An arginine on a helix sits at the heart of this site, between a proline-rich loop and an acidic patch, with a β-strand alongside. It belongs to a DNA-binding domain-containing protein from Gammaproteobacteria.

The target sequence, possibly just one domain of that protein: MTKTELLESIRNGENSFVEFKRDDIDNQKLARELVAFSNLEGGRVLLGVEDDRSVSGITRPDLEEWVMTTCRDKIRPPIIPTYEIIRDVEPGKDVAIISVEPGWTVHQVRHHNHPYYYIRVGTRIRDADRKEPRRLFQRRGSGMNEAIWSPRGASIR

The starting design, a 65-residue minibinder: NLTQAEIEKRAIDLVNANPKKSKLLSKLHGIEVKAAKSEDGDLFATVSGVDDDGIEYSFQALVAK

A model of the two together, with the target as the first chain:
């Protein structure tokens, strides 16, 4: 992606293929976004861009390795992303672009133990991804046989 | 047991198997390959480089399970 294309993407805002994030998020939040893209039509995360479209830049050292480690260790099956970094998008402010293609399989975020975390619950219900507004740990009943609680990280509405 | 040279060849071949990534890789200079094992013991490698515009790219590949 060229710098001009990046600036246009920022100006156009978030959509179903583009998510803006600060680079200070934790690896669980990054993993959830990448899984959601891979399980749909693919897309990209712009690290160092605020929700208001301002460029906050990259402050995390070793960002590339942190991204790659997240993808191979926090996601099952692992996601294979493309990482780009564009320097000086604004003076002294870099932006990283993490791109994922549509997966051939359903990916899951690894949290403690792969699918048992999502199905453990007669008393607790997990929100499946970041687009679900409800709390992941609130009880919703037996839910384990419903698609919304599946190990594939389906959205909870 | 893979040597560093075998890891590099496999990683580059895997990146080149994707047409979009292959086109990008062909434009890059200063190619480096870094191996890393996952927590599950899978062998990954990251192929990285820089294009003529100074944009830095990295591609990950699963080299061996």

All the structures and effects on binding described here come from a structure prediction model, and none has been measured at the bench.

That arginine is R72, and the binder meets it with S38, F44 and Q60. The binder's third strand pairs with the target's strand through backbone hydrogen bonds, from E56 to target I85 and from S58 to target Y83. Every change is on the binder, and each mutant is built on and compared with the incumbent, the best design so far.

D40E+T46Y is strongly disfavored by the calculation. Loop residue D40 forms salt bridges with target R76 and R110, while T46, on the second strand, only grazes target E64 and M68. The mutant cannot be placed reliably, and either the longer acid or the bulky ring could be responsible.

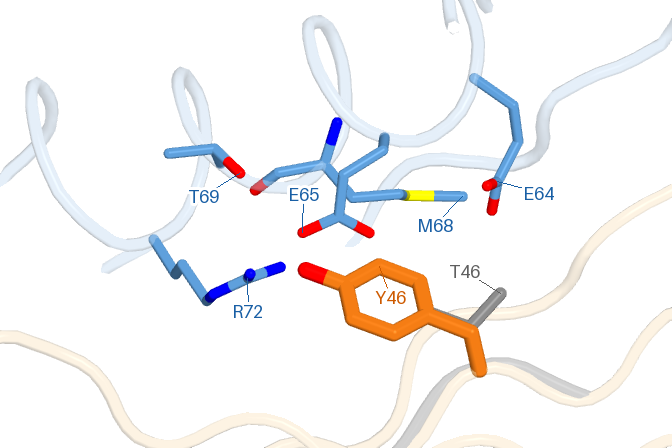
T46Y laid onto the incumbent's pose, with the old side chain gray, the new one orange, and target residues including E64, M68 and R72 blue. Each close-up shows one of several predicted models, with close polar atoms joined by dashes; the description keeps to bonds found in a majority of the models.

With K20H, predicted affinity is far lower. K20, on the binder's second helix, just brushes target E101, yet the mutant has no dependable pose. Losing a positive charge near that glutamate may matter, but so faint a contact hardly explains the size of the effect.

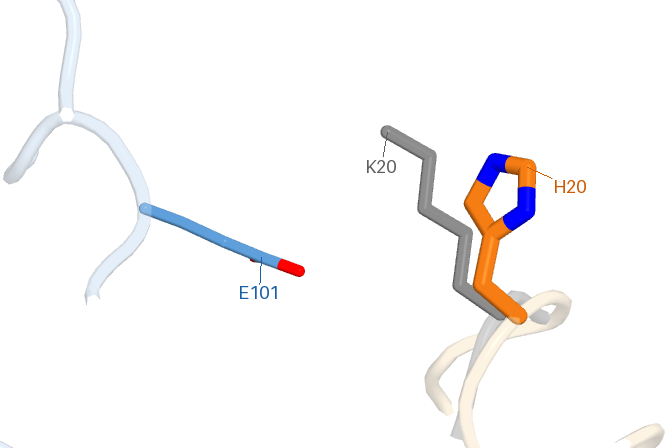
K20H overlaid on the incumbent beside target E101.

F44W+Y57W makes the modelled interface deteriorate sharply. F44, on the second strand, rests against target R72, P78 and I80. Y57, on the third, lies on target E84 and hydrogen-bonds to the backbone of M1. No convincing complex emerges, perhaps because an indole is too large at one or both sites.

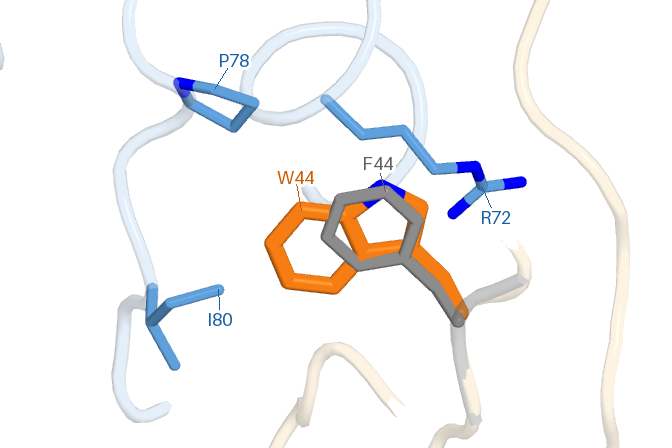
F44W overlaid on the incumbent among target R72, P78 and I80.

S58N is predicted to diminish binding greatly. Besides pairing with target Y83, the serine hydrogen-bonds to target E64 and nestles against both. Asparagine leaves the docking uncertain, which suggests that a larger polar group fits poorly beside the paired strands.

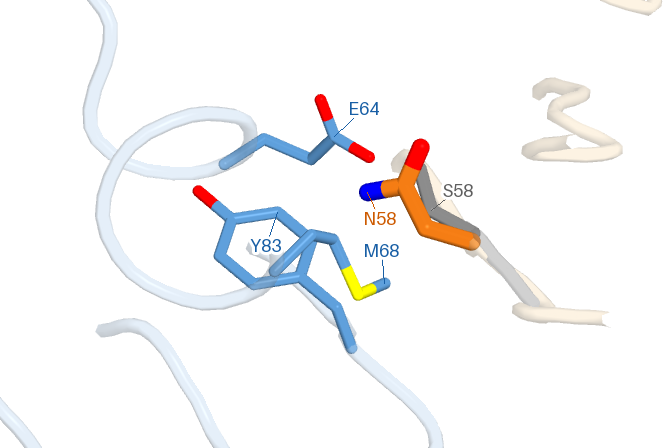
S58N in the incumbent's pose, with target E64, M68 and Y83.

For E39F+Q60V, predicted binding is much reduced. Loop residue E39 contacts target D73 and makes a backbone hydrogen bond to it, despite their like charges. Q60, on the third strand, lies against target M68 and hydrogen-bonds to R72. Valine's side chain cannot make that bond, though with two changes and no reliable pose the cause stays open.

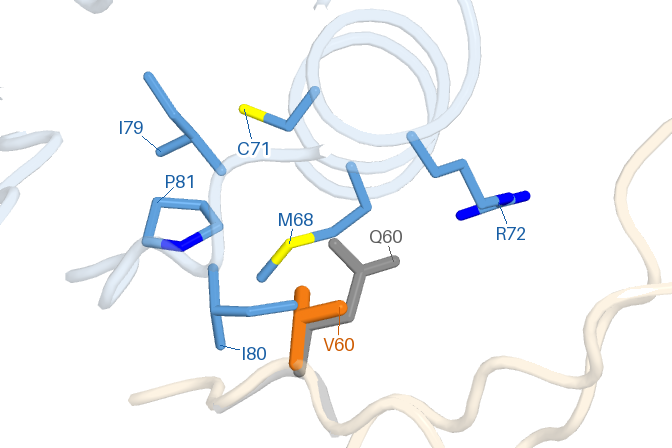
Q60V overlaid on the incumbent near target M68, R72 and I80.

D40Q gives a far lower predicted affinity. A neutral amide cannot keep the aspartate's salt bridges to target R76 and R110, and the binder finds no settled position. Removing this charge with nothing to compensate is probably costly.

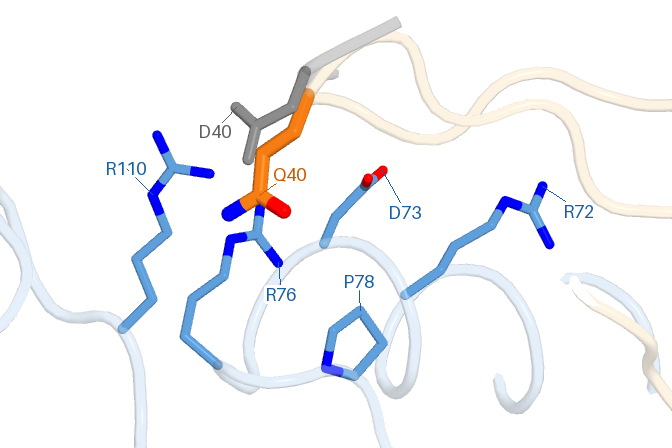
D40Q in the incumbent's pose, near target D73, R76 and R110.

N18Y is disfavored by the calculation, though less severely. The loop asparagine hydrogen-bonds to target E101, whereas tyrosine finds no lasting partner. A new hydrogen bond from binder Y57 to target E84 apparently fails to make up the difference.

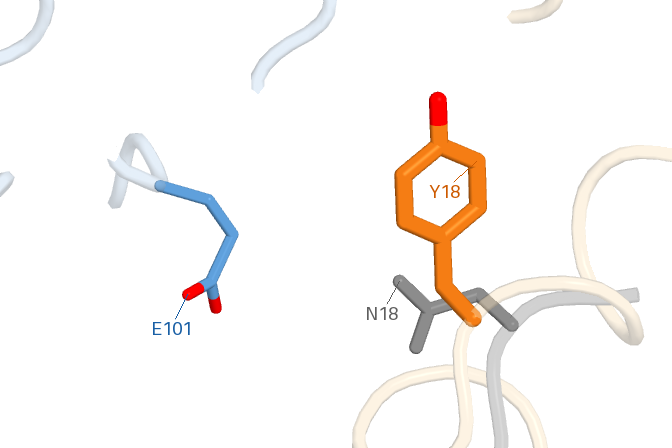
N18Y beside target E101.

With K34R+E39L, the modelled interface deteriorates badly. K34, on the first strand, forms a salt bridge with target E64, and E39 sits against target D73. On paper the changes keep an attraction and remove a repulsion, so charge alone does not explain why the mutant lacks a credible pose.

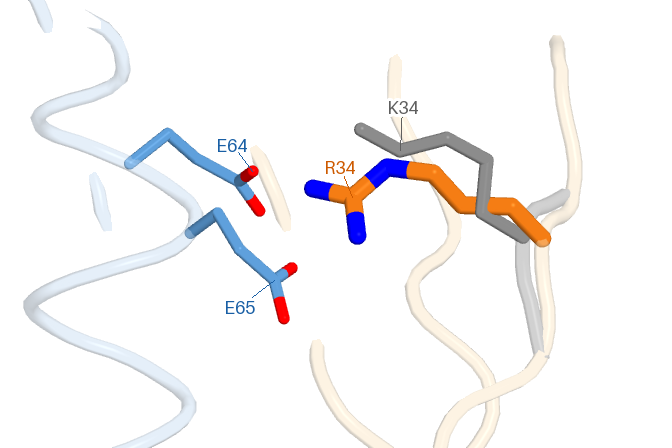
K34R overlaid on the incumbent beside target E64 and E65.

D53E is predicted to boost binding, and this mutant becomes the incumbent. The loop aspartate has no consistent contact, while glutamate just reaches target T2. The extra methylene may help, but so light a touch is a thin explanation.

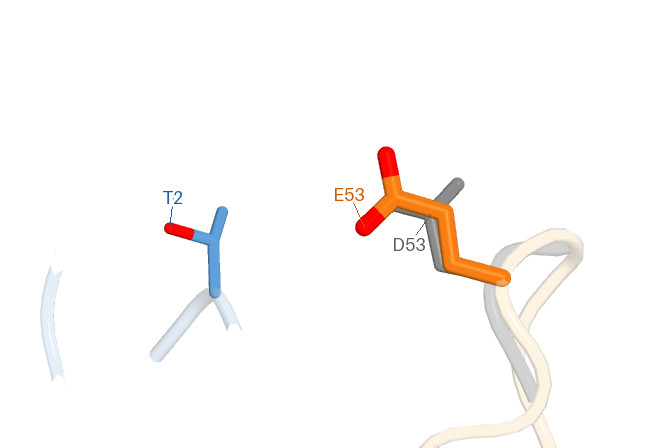
D53E next to target T2.

E39D+L62I leaves predicted binding greatly reduced. E39 leans on target D73, and L62, on the third strand, has no regular partner. A shorter acid might bring the like charges closer, but the mutant's placement is too uncertain to tell, and the isoleucine may contribute.

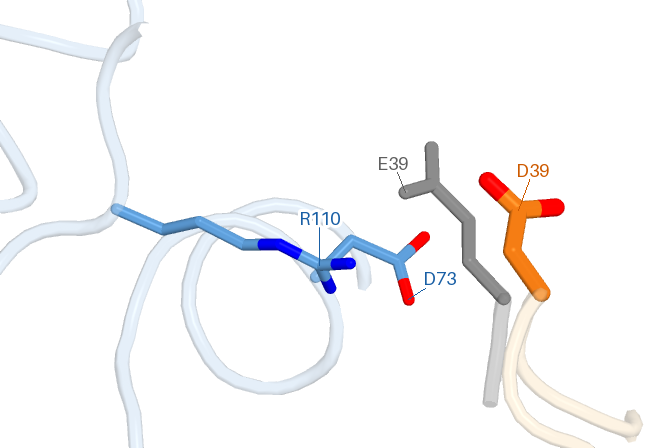
E39D in the incumbent's pose, with target D73 and R110.

The calculation strongly disfavors S58V. Valine has no hydroxyl to offer target E64 and adds a branch beside target Y83, and no trustworthy complex results. Taken with the asparagine mutant, this suggests that the position needs to be both small and polar.

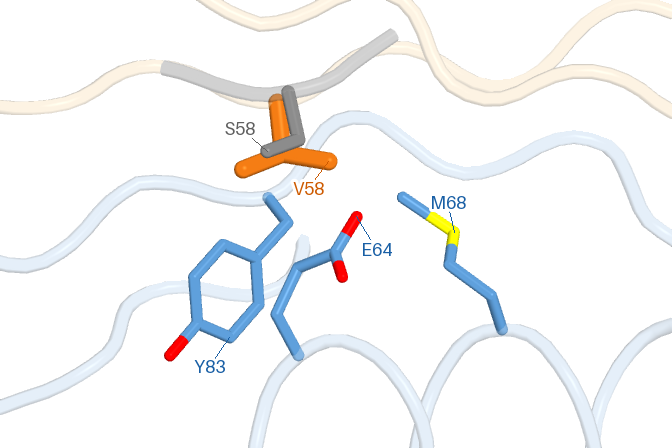
S58V overlaid on the incumbent among target E64, M68 and Y83.

Predicted affinity is much lower for N18K. One might expect lysine to pair with target E101, but it loses the asparagine's hydrogen bond, holds no steady contact, and the binder shifts. Geometry seems to matter more here than complementary charge.

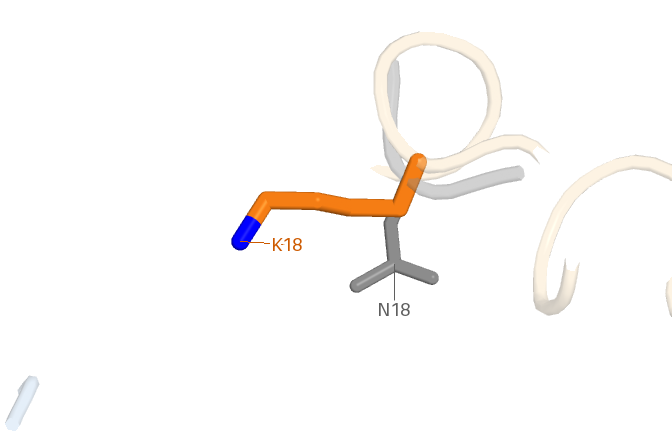
N18K with the old binder laid onto the new pose, and no target residue near enough to draw.

With D40Y+D42E the modelled interface improves, and both changes join D53E in the incumbent. Position 40 gives up its salt bridges to target R76 and R110, and the tyrosine instead lies against D73 and R76. On the second strand, where D42 has no stable contact, E42 takes over the bridge to target R76. Binder I55 also gains contact with target T2, and binder S38 meets R72 as in the starting design. The pair plausibly adds packing while keeping the arginine's charge satisfied, but neither change can be credited alone.

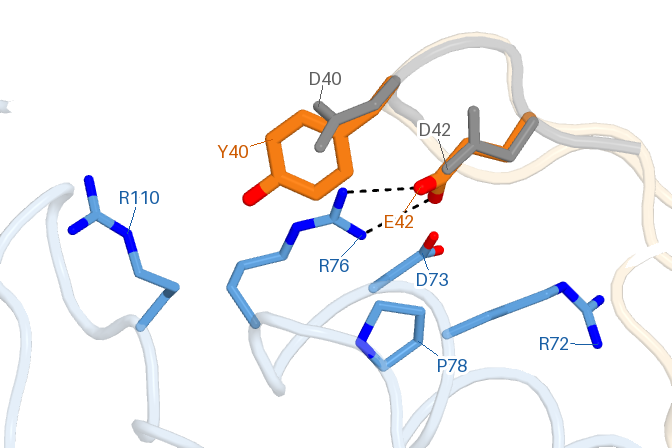
D40Y+D42E with target R72, D73, R76, P78 and R110.

Y40E+F44W is predicted to diminish binding steeply. It removes the ring lying on target D73 and R76 and enlarges the one against R72, P78 and I80, leaving no well-defined pose. Both mutants with W44 fare badly, as do both with E40, though neither residue is tested alone.

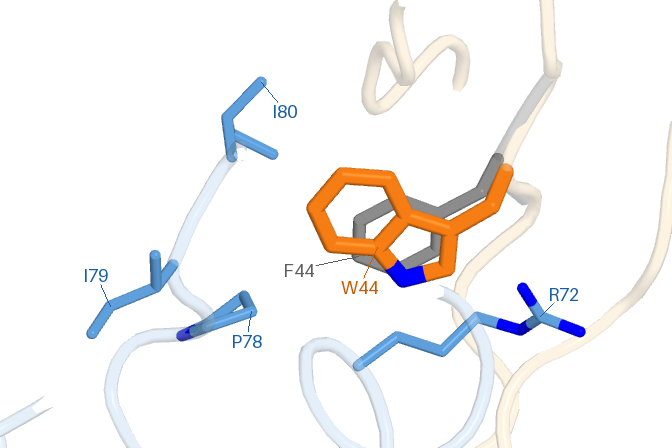
F44W in the incumbent's pose, with target R72, P78, I79 and I80.

For F44L, predicted binding is sharply reduced. Leucine is still hydrophobic, yet the binder no longer docks reliably. The surface formed by target R72, P78 and I80 appears to prefer a flat aromatic ring, a common partner for both arginine and proline.

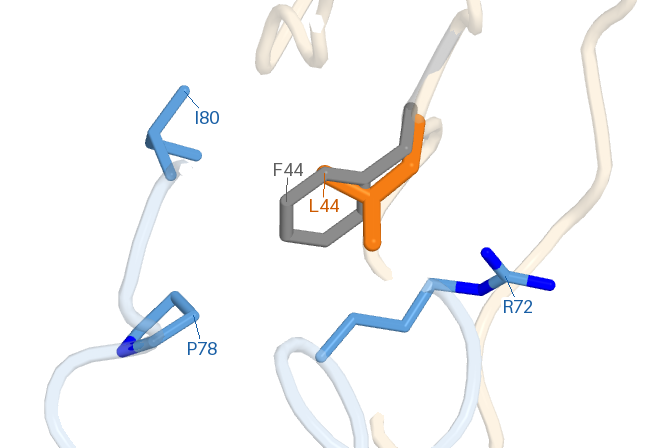
F44L overlaid on the incumbent against target R72, P78 and I80.

N18Q+I55D is heavily disfavored by the calculation. N18 hydrogen-bonds to target E101, and I55, on the third strand, sits against target T2 and I86. A carboxylate in that partly nonpolar spot is a likely liability, but no firm pose emerges and the longer amide may also hurt.

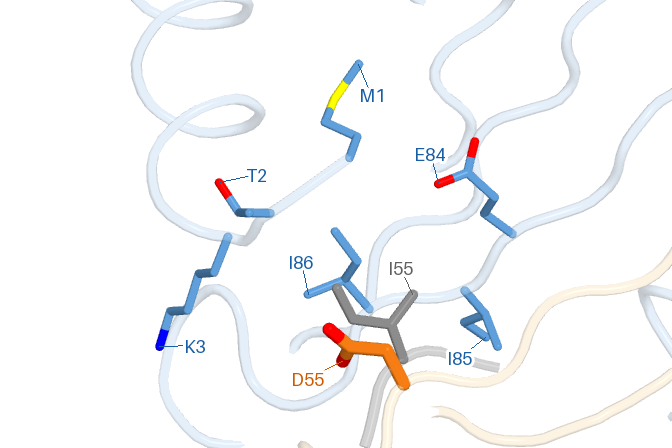
I55D in the incumbent's pose, near target T2, K3, E84 and I86.

With F44T+E53K, predicted affinity is far lower. Threonine keeps contact with target R72 but loses P78 and I80, while K53 skims target T2 as the glutamate does. Binder A36, E42 and T46 gain contacts with target R72, P78 and M68, respectively. However, binder I55 lets go of target T2 and I86, and Q60 loses its hydrogen bond to target R72. The interface may be rearranging around the missing ring, although the charge reversal could share the blame.

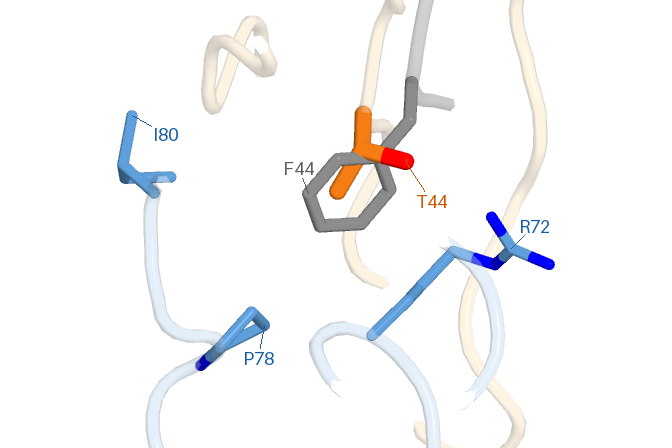
F44T with target R72, P78 and I80.

Q60E improves predicted binding and is carried forward. Glutamate keeps the contact with target M68, adds one with I80, and turns the hydrogen bond to R72 into a salt bridge. Binder T46 now hydrogen-bonds to that arginine too. Adding charge with almost no change of shape probably holds the guanidinium more firmly.

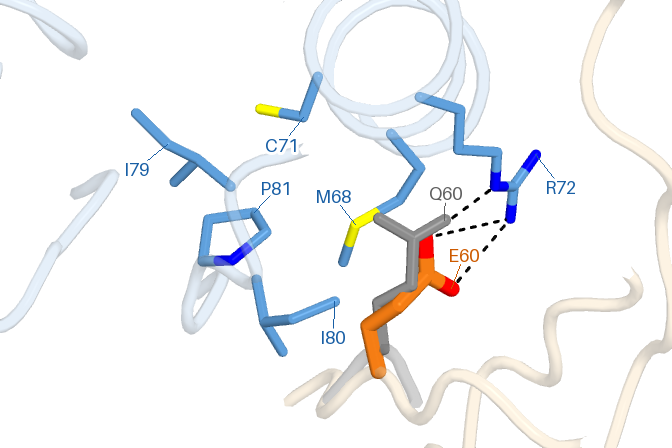
Q60E among target residues including M68, R72 and I80.

That mutant is the best design overall. It carries D40Y+D42E+D53E+Q60E, its interface is predicted with confidence, and the calculation favors it far above the start.

The final sequence: NLTQAEIEKRAIDLVNANPKKSKLLSKLHGIEVKAAKSEYGELFATVSGVDDEGIEYSFEALVAK

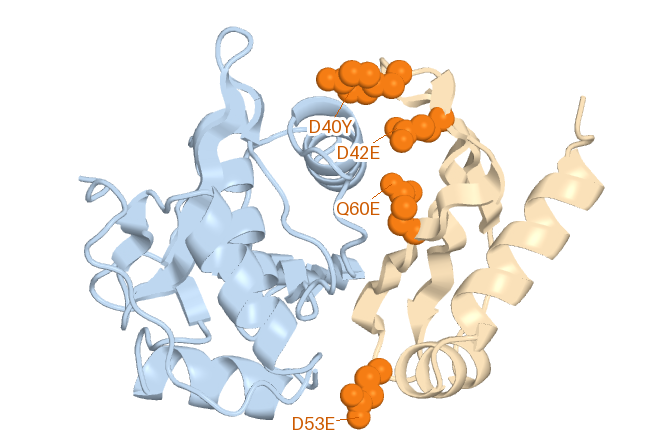
The final complex, with the target pale blue, the binder pale orange, and the side chains of D40Y, D42E, D53E and Q60E as orange spheres.

The predictions favor a binder that pairs a strand with target Y83 and I85 and surrounds target R72, using phenylalanine at binder position 44 and glutamate at 60. Along the binder's pairing strand, they favor a small, hydrogen-bonding serine at 58 facing target E64, and the best design keeps I55 against target I86 and salt bridges from K34 and E56 to target E64 and R87. Target R76 is best served by tyrosine at 40 together with glutamate at 42. At the rim, asparagine at 18 suits target E101, and glutamate is preferred to aspartate at 53.

The predictions argue against leucine in place of the ring at 44, larger side chains at 58, tyrosine or lysine at 18, and leaving target R76 without an acidic partner. Binder E39 also deserves caution: although it sits beside an acid on the target, every mutant that replaces it is disfavored, always in company with a second change.